A lysine on one helix of the target, a bacterial PqqD family protein, stood where the antibody's heavy chain (HC) and light chain (LC) converged. All structures and binding outcomes described here were computed, and none was measured.

Target sequence: MTDEPSFATVRPRRLLEWREEDGRCVLLRPRLGSSRLARWVAGLGGDPYYRIRLDEVGTLIWKACDGQTALADIVARMRKRFGDQVEPADRRLAQFVRKMVKGRMITVDHPEETGDRRQETGGAGGLRRL

Starting Fv: VH: QVQLVQSGAEVKKPGASVKVSCKASGYDFRYSTINWVRQAPGQGLEWMGEIYNETDETYYDEKFQGRVTMTRDTSISTAYMELSRLRSDDTAVYYCARAFFGSPNYLDYWGQGTTVTVSS VL: DIQMTQSPSFLSASVGDRVTITCRASQSISNYLAWYQQKPEKAPKRLIYKASTLASGVPSRFSGSGSGTEFTLTISSLQPEDFATYYCQQVFDDPYTFGQGTKLEIK

Folding the sequences together gives this model.
Amino acid sequence: MTDEPSFATVRPRRLLEWREEDGRCVLLRPRLGSSRLARWVAGLGGDPYYRIRLDEVGTLIWKACDGQTALADIVARMRKRFGDQVEPADRRLAQFVRKMVKGRMITVDHPEETGDRRQETGGAGGLRRL
Amino acid sequence: QVQLVQSGAEVKKPGASVKVSCKASGYDFRYSTINWVRQAPGQGLEWMGEIYNETDETYYDEKFQGRVTMTRDTSISTAYMELSRLRSDDTAVYYCARAFFGSPNYLDYWGQGTTVTVSS
Amino acid sequence: DIQMTQSPSFLSASVGDRVTITCRASQSISNYLAWYQQKPEKAPKRLIYKASTLASGVPSRFSGSGSGTEFTLTISSLQPEDFATYYCQQVFDDPYTFGQGTKLEIK
Repeated sequence: MTDEPSFATVRPRRLLEWREEDGRCVLLRPRLGSSRLARWVAGLGGDPYYRIRLDEVGTLIWKACDGQTALADIVARMRKRFGDQVEPADRRLAQFVRKMVKGRMITVDHPEETGDRRQETGGAGGLRRL
Repeated sequence: QVQLVQSGAEVKKPGASVKVSCKASGYDFRYSTINWVRQAPGQGLEWMGEIYNETDETYYDEKFQGRVTMTRDTSISTAYMELSRLRSDDTAVYYCARAFFGSPNYLDYWGQGTTVTVSS
Repeated sequence: DIQMTQSPSFLSASVGDRVTITCRASQSISNYLAWYQQKPEKAPKRLIYKASTLASGVPSRFSGSGSGTEFTLTISSLQPEDFATYYCQQVFDDPYTFGQGTKLEIK
């Protein structure tokens, strides 16, 4: 039995490369759907990436999307860092997550404790029973 | 347990409107989308649109744009779909189905369906 | 809009048979695909999501495979209760379109 998705159980994971500039994240979305194809086209003189710049709140959320941090804990971090400025924090997080999932910049449909960006030695999933 | 219960069957004349309700229970309604899917007699499933319950954002299939309105009342965990300017080919069973707001629209729970009949 | 084409539209098979239903997308949808079972006069029931992940409570004789544009639903040993219509749905981009359905009759 699969756990019901909720703020306590869902752990978003980043899907894009990014860098940090002046304390803010800049996401790198390949123009052609993959970094390999984008780099090939860049060799022909094009810019391989769309750049998406996040504000301070978005930067905190993005960095927390490590596949290990539940949405409820992300809300708690938002409140601790920004106080009342971020309220209602759960609604702001929900909006951010929805847009990022719809834009395929993050995923919540990944194996628990397992990333697709490195070799797996044991596939340690199952942070909770199903 | 998660449950979606829809309003009862409706008979309408062409040109009228219908509003179908979908009451959710057994989970936090705010953290879901409600999708509306219809099925004409003997036909397949047709996605109509969705509403994101926390923020009331909606996305409609272009086929229904201008005729459909999806709303919700989070205080009673209920979503609504209103279809206006009905015509005979709108006769169908209308389903509500949910997905988690933070994932793709994999429709895990469905209402029982509401039959809407449009006849002169 | 992304079009989903199922084949076959109709299938008749015996209890115990291995049944395969296919679904083709008009463009790549990665693994953003679900399979549903619908029995007469009932709402659809989700069988598979993420192309190959079995939904909770679904018997292990059901499996899904594929990515990109080609997907399959397999029933490894057909049971009498599997008489139903099966639909695929892409959830890659709105509108989130369904295939036209495959009606499975058991002899």

Numbering runs sequentially along each chain rather than by an antibody scheme, and residues marked HC or LC belong to the binder. The lysine, target K102, shared its helix with basic R91 and R98 and nonpolar A94, V97 and V101. Target F7 and L71 extended the nonpolar surface, while nearby loops supplied R104 and the acidic D3, E4 and D109. Each trial made one change to the template, meaning the best design up to that point.

## Trial 1: LC Y32R

LC Y32R, in CDR-L1, was strongly disfavored by the calculation. The tyrosine had rested against target R104, whereas the arginine variant could not be placed reliably. An aromatic ring is a good partner for a guanidinium group, so the change probably traded useful packing for repulsion between positive charges.

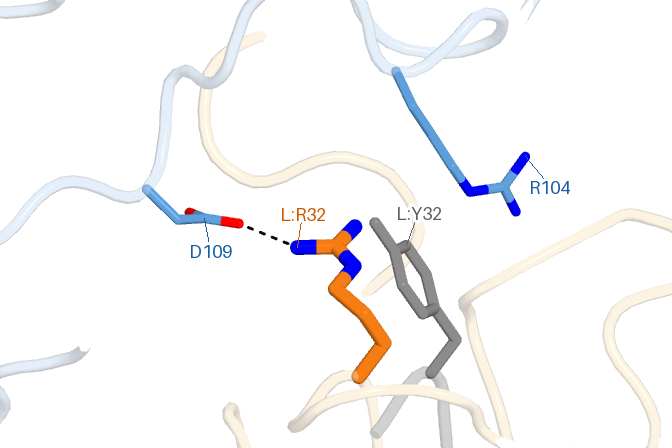
LC Y32R is shown with the old side chain in gray, the new one in orange, and target R104 and D109 in blue. The close-ups each come from a single predicted structure, whose polar contacts are dashed; the discussion ignores those that don't recur across predictions.

## Trial 2: HC F100Y

HC F100Y, in CDR-H3, scored far below the template. The phenylalanine had nestled among target P5, S6, V10 and L71, and with tyrosine no dependable complex emerged. The added hydroxyl may have been costly to bury in these largely nonpolar surroundings.

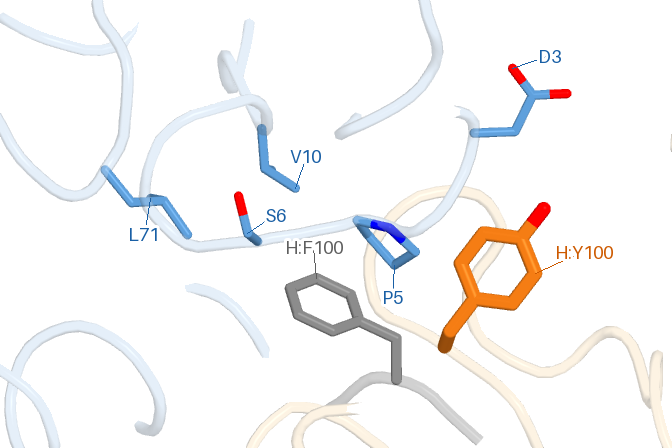
HC F100Y is shown with target D3, P5, S6, V10 and L71.

## Trial 3: LC Y49S

The framework change LC Y49S left predicted binding essentially unchanged. The tyrosine had made no consistent contact, and the serine only grazed target E113. Packing between LC K50 and target D109 disappeared at no evident cost. The template kept its tyrosine.

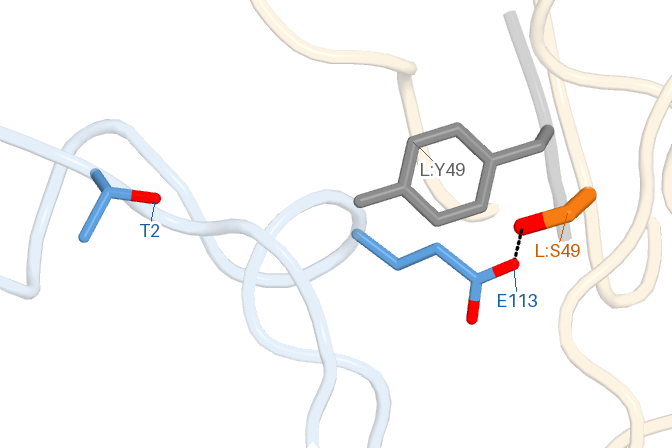
LC Y49S appears with target T2 and E113.

## Trial 4: HC Y31L

HC Y31L, in CDR-H1, came out level with the template in the prediction and was not adopted. The tyrosine had leaned on target F7 and hydrogen bonded to D90. Leucine preserved only the F7 contact, suggesting that hydrophobic packing mattered more here than the hydrogen bond.

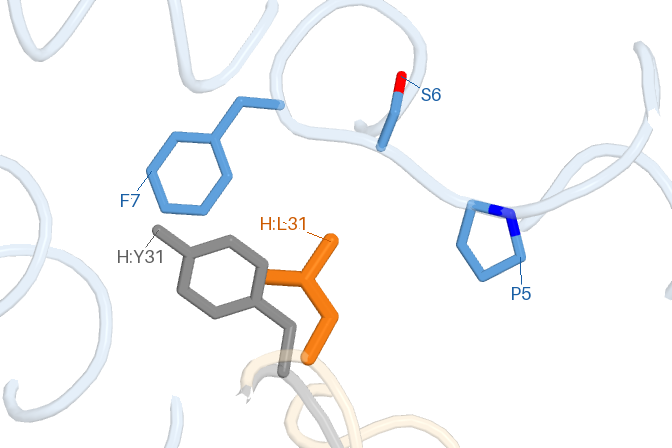
HC Y31L is shown near target P5, S6 and F7, with the old binder laid onto the new pose.

## Trial 5: HC G102S

Predicted binding was improved by HC G102S, in CDR-H3. The glycine had only brushed target V97, V101 and V108, whereas serine settled against V10, and the binder shifted. HC R30 and HC Y31 now lay against target R91, although the former brought like charges together. HC Y59 left target K102, and HC F100 left S6 and V10.

Serine may have filled a small gap, but its own contact could not be separated from the wider rearrangement. The change was carried into the template.

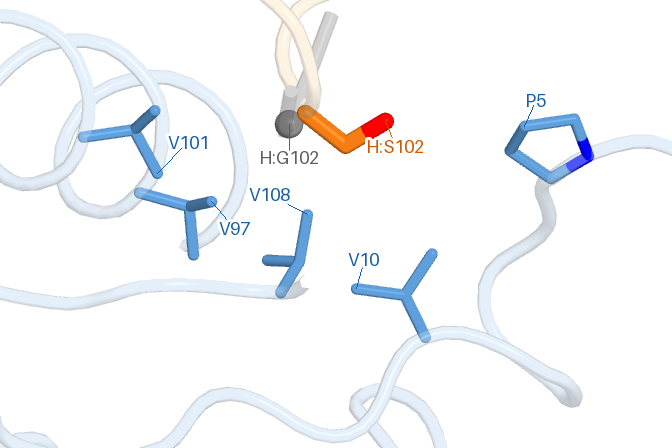
HC G102S is shown among target P5, V10, V97, V101 and V108.

## Trial 6: HC F101L

HC F101L, in CDR-H3, was expected to reduce affinity sharply. The ring had occupied the hydrophobic patch formed by target F7, L71, A94 and V97, and the leucine variant had no convincing binding mode. Since leucine is also nonpolar, the patch seemed to need the ring's greater reach and flat shape.

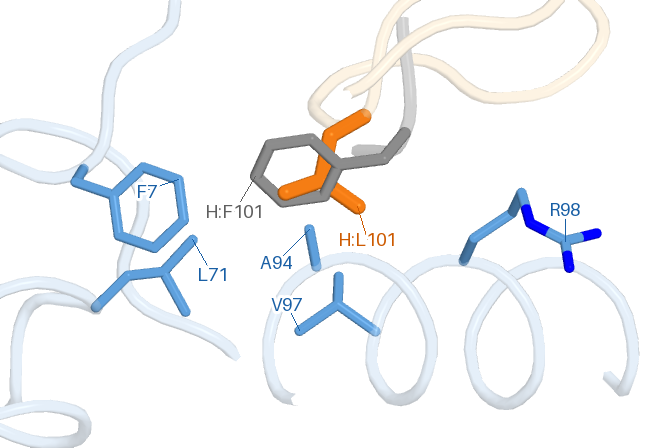
HC F101L is laid onto the template's pose beside target F7, L71, A94, V97 and R98.

## Trial 7: HC P104W

HC P104W, further along CDR-H3, came out far behind in the prediction. Proline had fitted against target R98, V101 and K102, while tryptophan left the binder's placement uncertain. The bulky indole probably crowded the helix, and the loop may also have missed proline's backbone restraint.

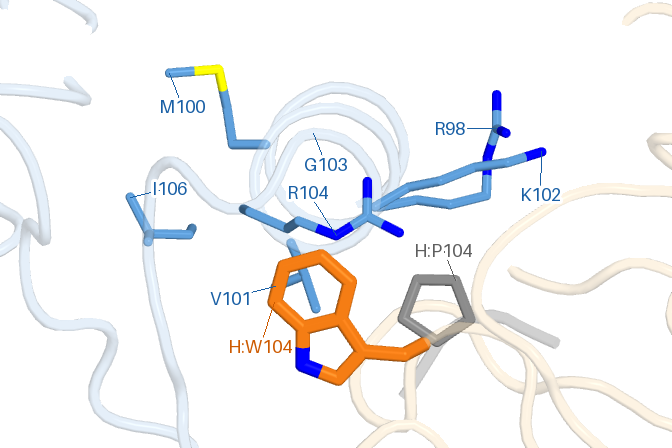
HC P104W is laid onto the template's pose among target residues including R98, V101, K102 and R104.

## Trial 8: HC P104D

With HC P104D, predicted binding was greatly reduced. Although the proline had touched basic R98 and K102 on the target, aspartate yielded no trustworthy complex. A carboxylate would be poorly suited to the neighboring target V101. Together with the tryptophan result, this suggested a need for a compact, nonpolar residue that held the loop's shape.

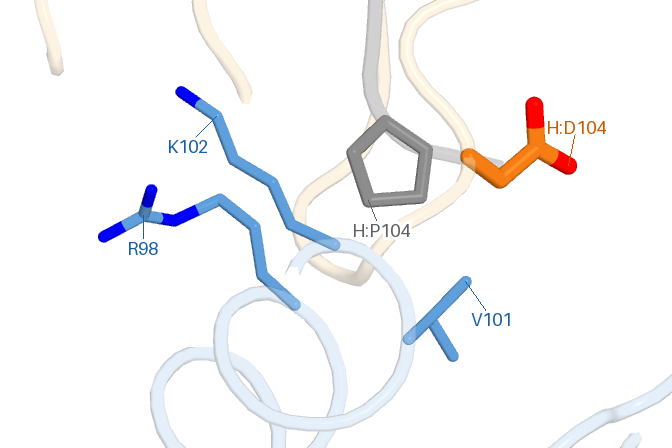
HC P104D is laid onto the template's pose beside target R98, V101 and K102.

## Trial 9: HC F100I

The calculation heavily disfavored HC F100I. In this template the phenylalanine lay against target P5, and the isoleucine variant could not be positioned with confidence. Aromatic faces stack well on proline rings, an interaction that a shorter, branched side chain presumably could not reproduce.

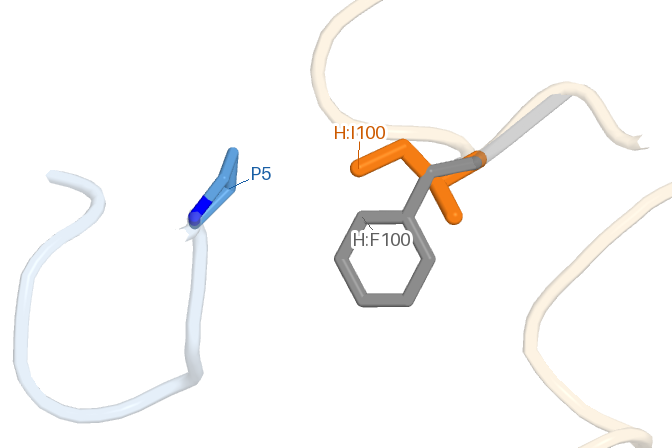
HC F100I is laid onto the template's pose next to target P5.

## Trial 10: HC E54L

HC E54L, in CDR-H2, scored below the template. Glutamate had both packed against target R91 and formed a salt bridge with it, and leucine kept only the packing. The binder also moved: HC E50 paired with target R98 and HC F100 regained S6 and V10, but HC R30 lost its packing on R91 and HC Y52 its hydrogen bonds to R98 and K102. The missing charge pair was a plausible cause, though the movement clouded that reading.

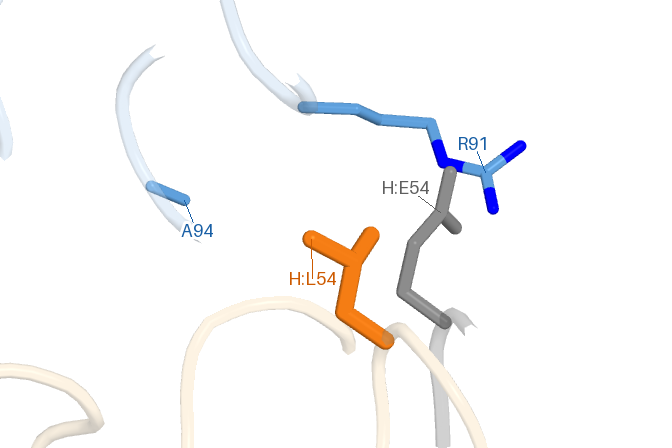
HC E54L is shown with target R91 and A94.

## Trial 11: HC Y31H

HC Y31H was expected to reduce affinity by a wide margin. The tyrosine had by now packed against target F7, D90 and R91, still hydrogen bonding to D90, while histidine gave no reliable arrangement. Because leucine had been tolerated, albeit on an earlier template, histidine's polarity beside F7 seemed a likelier problem than loss of the hydroxyl.

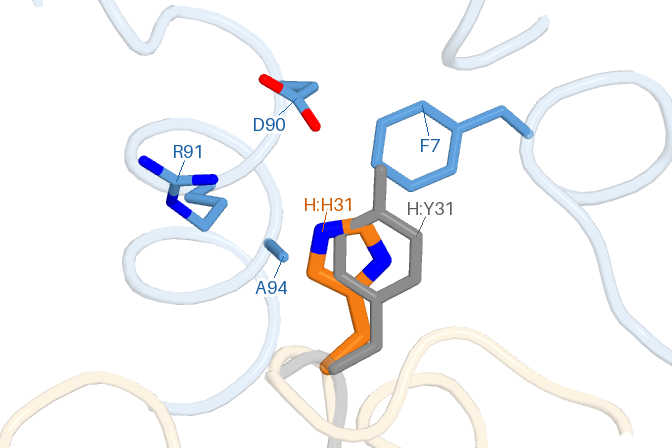
HC Y31H is laid onto the template's pose beside target F7, D90, R91 and A94.

## Trial 12: HC Y52R

HC Y52R, in CDR-H2, fell far behind the template in the prediction. The tyrosine had lain along target R98 and hydrogen bonded to both R98 and K102. No credible complex was found with arginine, which would have removed the ring and probably been repelled by these basic residues.

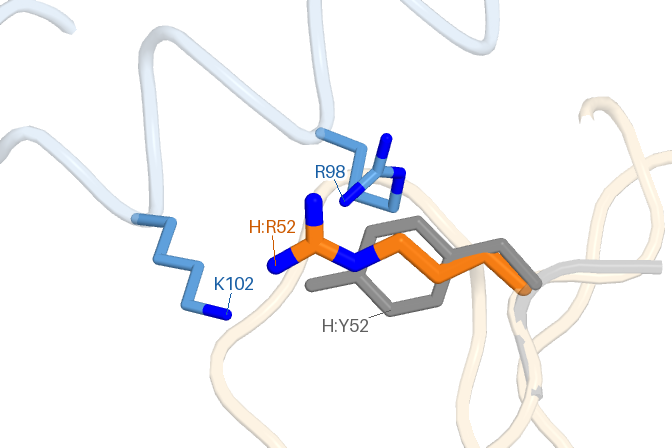
HC Y52R is laid onto the template's pose beside target R98 and K102.

## Trial 13: HC F100W

HC F100W was favored by the calculation and entered the template. Like phenylalanine, tryptophan rested on target P5. Elsewhere, HC Y52 gained packing on target Q95 while losing its hydrogen bonds to R98 and K102, and LC D93 formed a salt bridge with target R104, as it had at the start.

The broader indole may have covered the proline more fully. Read alongside tyrosine and isoleucine, the result suggested a preference for a large aromatic face without a hydroxyl at its tip.

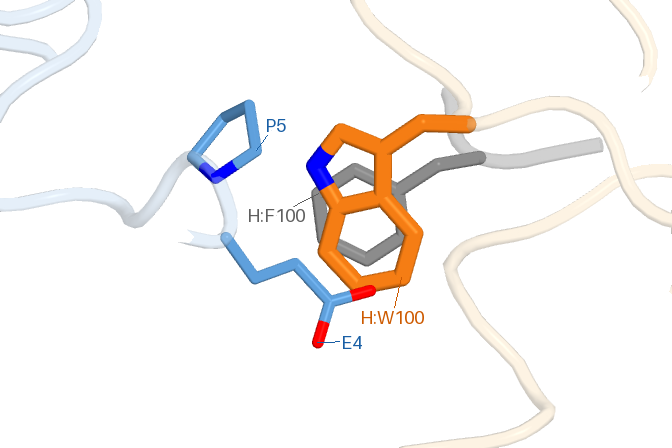
HC F100W appears with target E4 and P5.

## Trial 14: HC T33D

HC T33D, in CDR-H1, was expected to enhance affinity and was carried forward. Threonine had scarcely reached target R98, whereas aspartate packed against it and formed a salt bridge. LC Y49 also came into contact with target D3. The gain most likely came from giving the arginine a complementary charge with almost no added bulk.

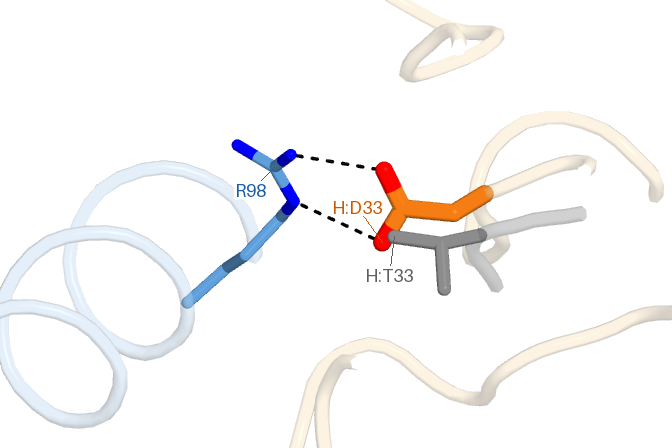
HC T33D is shown with target R98.

## Trial 15: HC T55Y

HC T55Y, in CDR-H2, scored about the same as the template and was not kept. Both side chains lay against target Q95. HC E57 gained a hydrogen bond to Q95 and a salt bridge with target K99, so the contacts alone did not explain the lack of benefit.

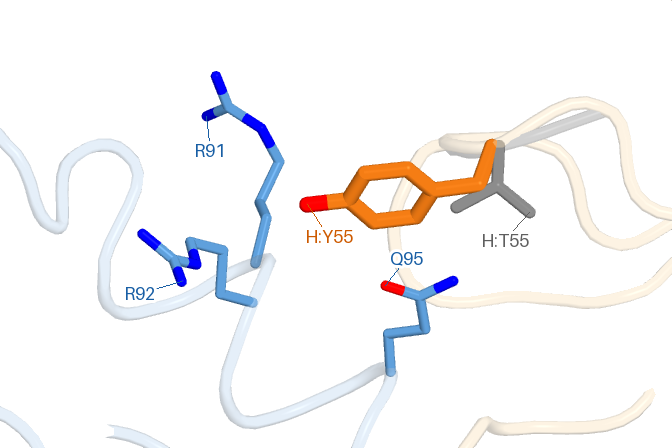
HC T55Y is shown near target R91, R92 and Q95, with the old binder laid onto the new pose.

## Trial 16: LC D93S

Predicted binding was about unchanged by LC D93S, in CDR-L3. The aspartate's salt bridge with target R104 gave way to a glancing serine contact. That pair may have been worth little once the cost of stripping water from both charges was paid. The template retained aspartate.

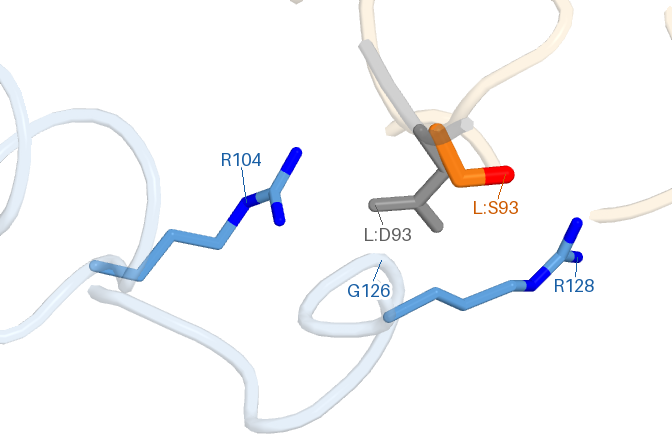
LC D93S appears with target R104, G126 and R128.

## Trial 17: HC E54L

HC E54L, repeated on the template now carrying HC W100 and HC D33, was again disfavored by the calculation. Leucine stayed against target R91 but lost the salt bridge. New hydrogen bonds to the target backbone, from HC W100 to P5 and from HC Y109 to M1, did not compensate. The same result on two templates strengthened the inference that this charge pair mattered.

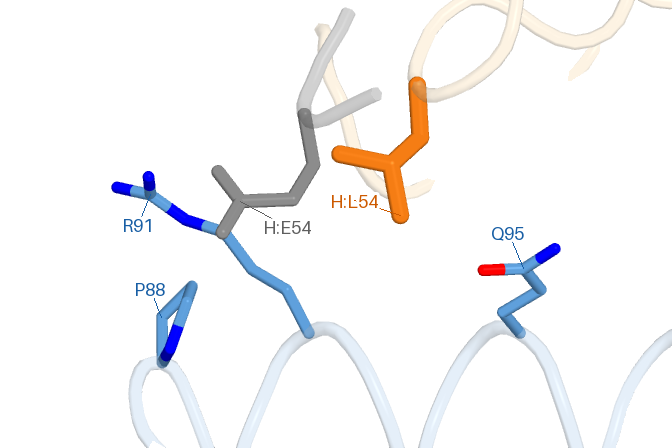
HC E54L is shown with target P88, R91 and Q95.

## The resulting design

The best design combined HC G102S, HC F100W and HC T33D with the original light chain. It came out far ahead of the start in the prediction, and its interface was modelled with confidence.

Final Fv: VH: QVQLVQSGAEVKKPGASVKVSCKASGYDFRYSDINWVRQAPGQGLEWMGEIYNETDETYYDEKFQGRVTMTRDTSISTAYMELSRLRSDDTAVYYCARAWFSSPNYLDYWGQGTTVTVSS VL: DIQMTQSPSFLSASVGDRVTITCRASQSISNYLAWYQQKPEKAPKRLIYKASTLASGVPSRFSGSGSGTEFTLTISSLQPEDFATYYCQQVFDDPYTFGQGTKLEIK

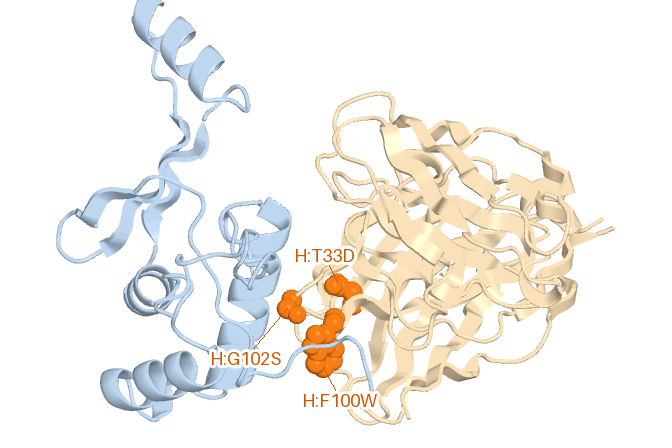
The whole final complex is shown with the target in pale blue, the binder in pale orange, and the side chains that differ from the start as orange spheres.

## What the target wanted from a binder

The predictions favored a closely fitted, mostly nonpolar CDR-H3. HC F101 covered target F7, L71, A94 and V97, and compact HC P104 sat against V101 and K102. Tryptophan was the best residue tried at HC 100, where it met the target's N-terminal loop, at P5 when introduced and at E4 in the final model. Serine was preferred to glycine at HC 102. In CDR-H1, HC 31 appeared to need a hydrophobic surface for target F7.

Around this core, the calculation favored acidic and aromatic side chains facing the target's basic residues: HC D33 and HC Y52 at R98, HC E54 at R91, and LC Y32 near R104. HC E50 also paired with target R98 and K102 in the final model, though it was never varied. Not every salt bridge seemed important, since LC 93 tolerated serine, and the changes at LC 49 and HC 55 were likewise neutral.

The predictions argued against arginine at HC 52 or LC 32, histidine at HC 31, and removing the acid at HC 54. Within CDR-H3, they disfavored aliphatic replacements for the rings at HC 100 and HC 101, a hydroxyl on the ring at HC 100, and bulk or negative charge in place of HC P104.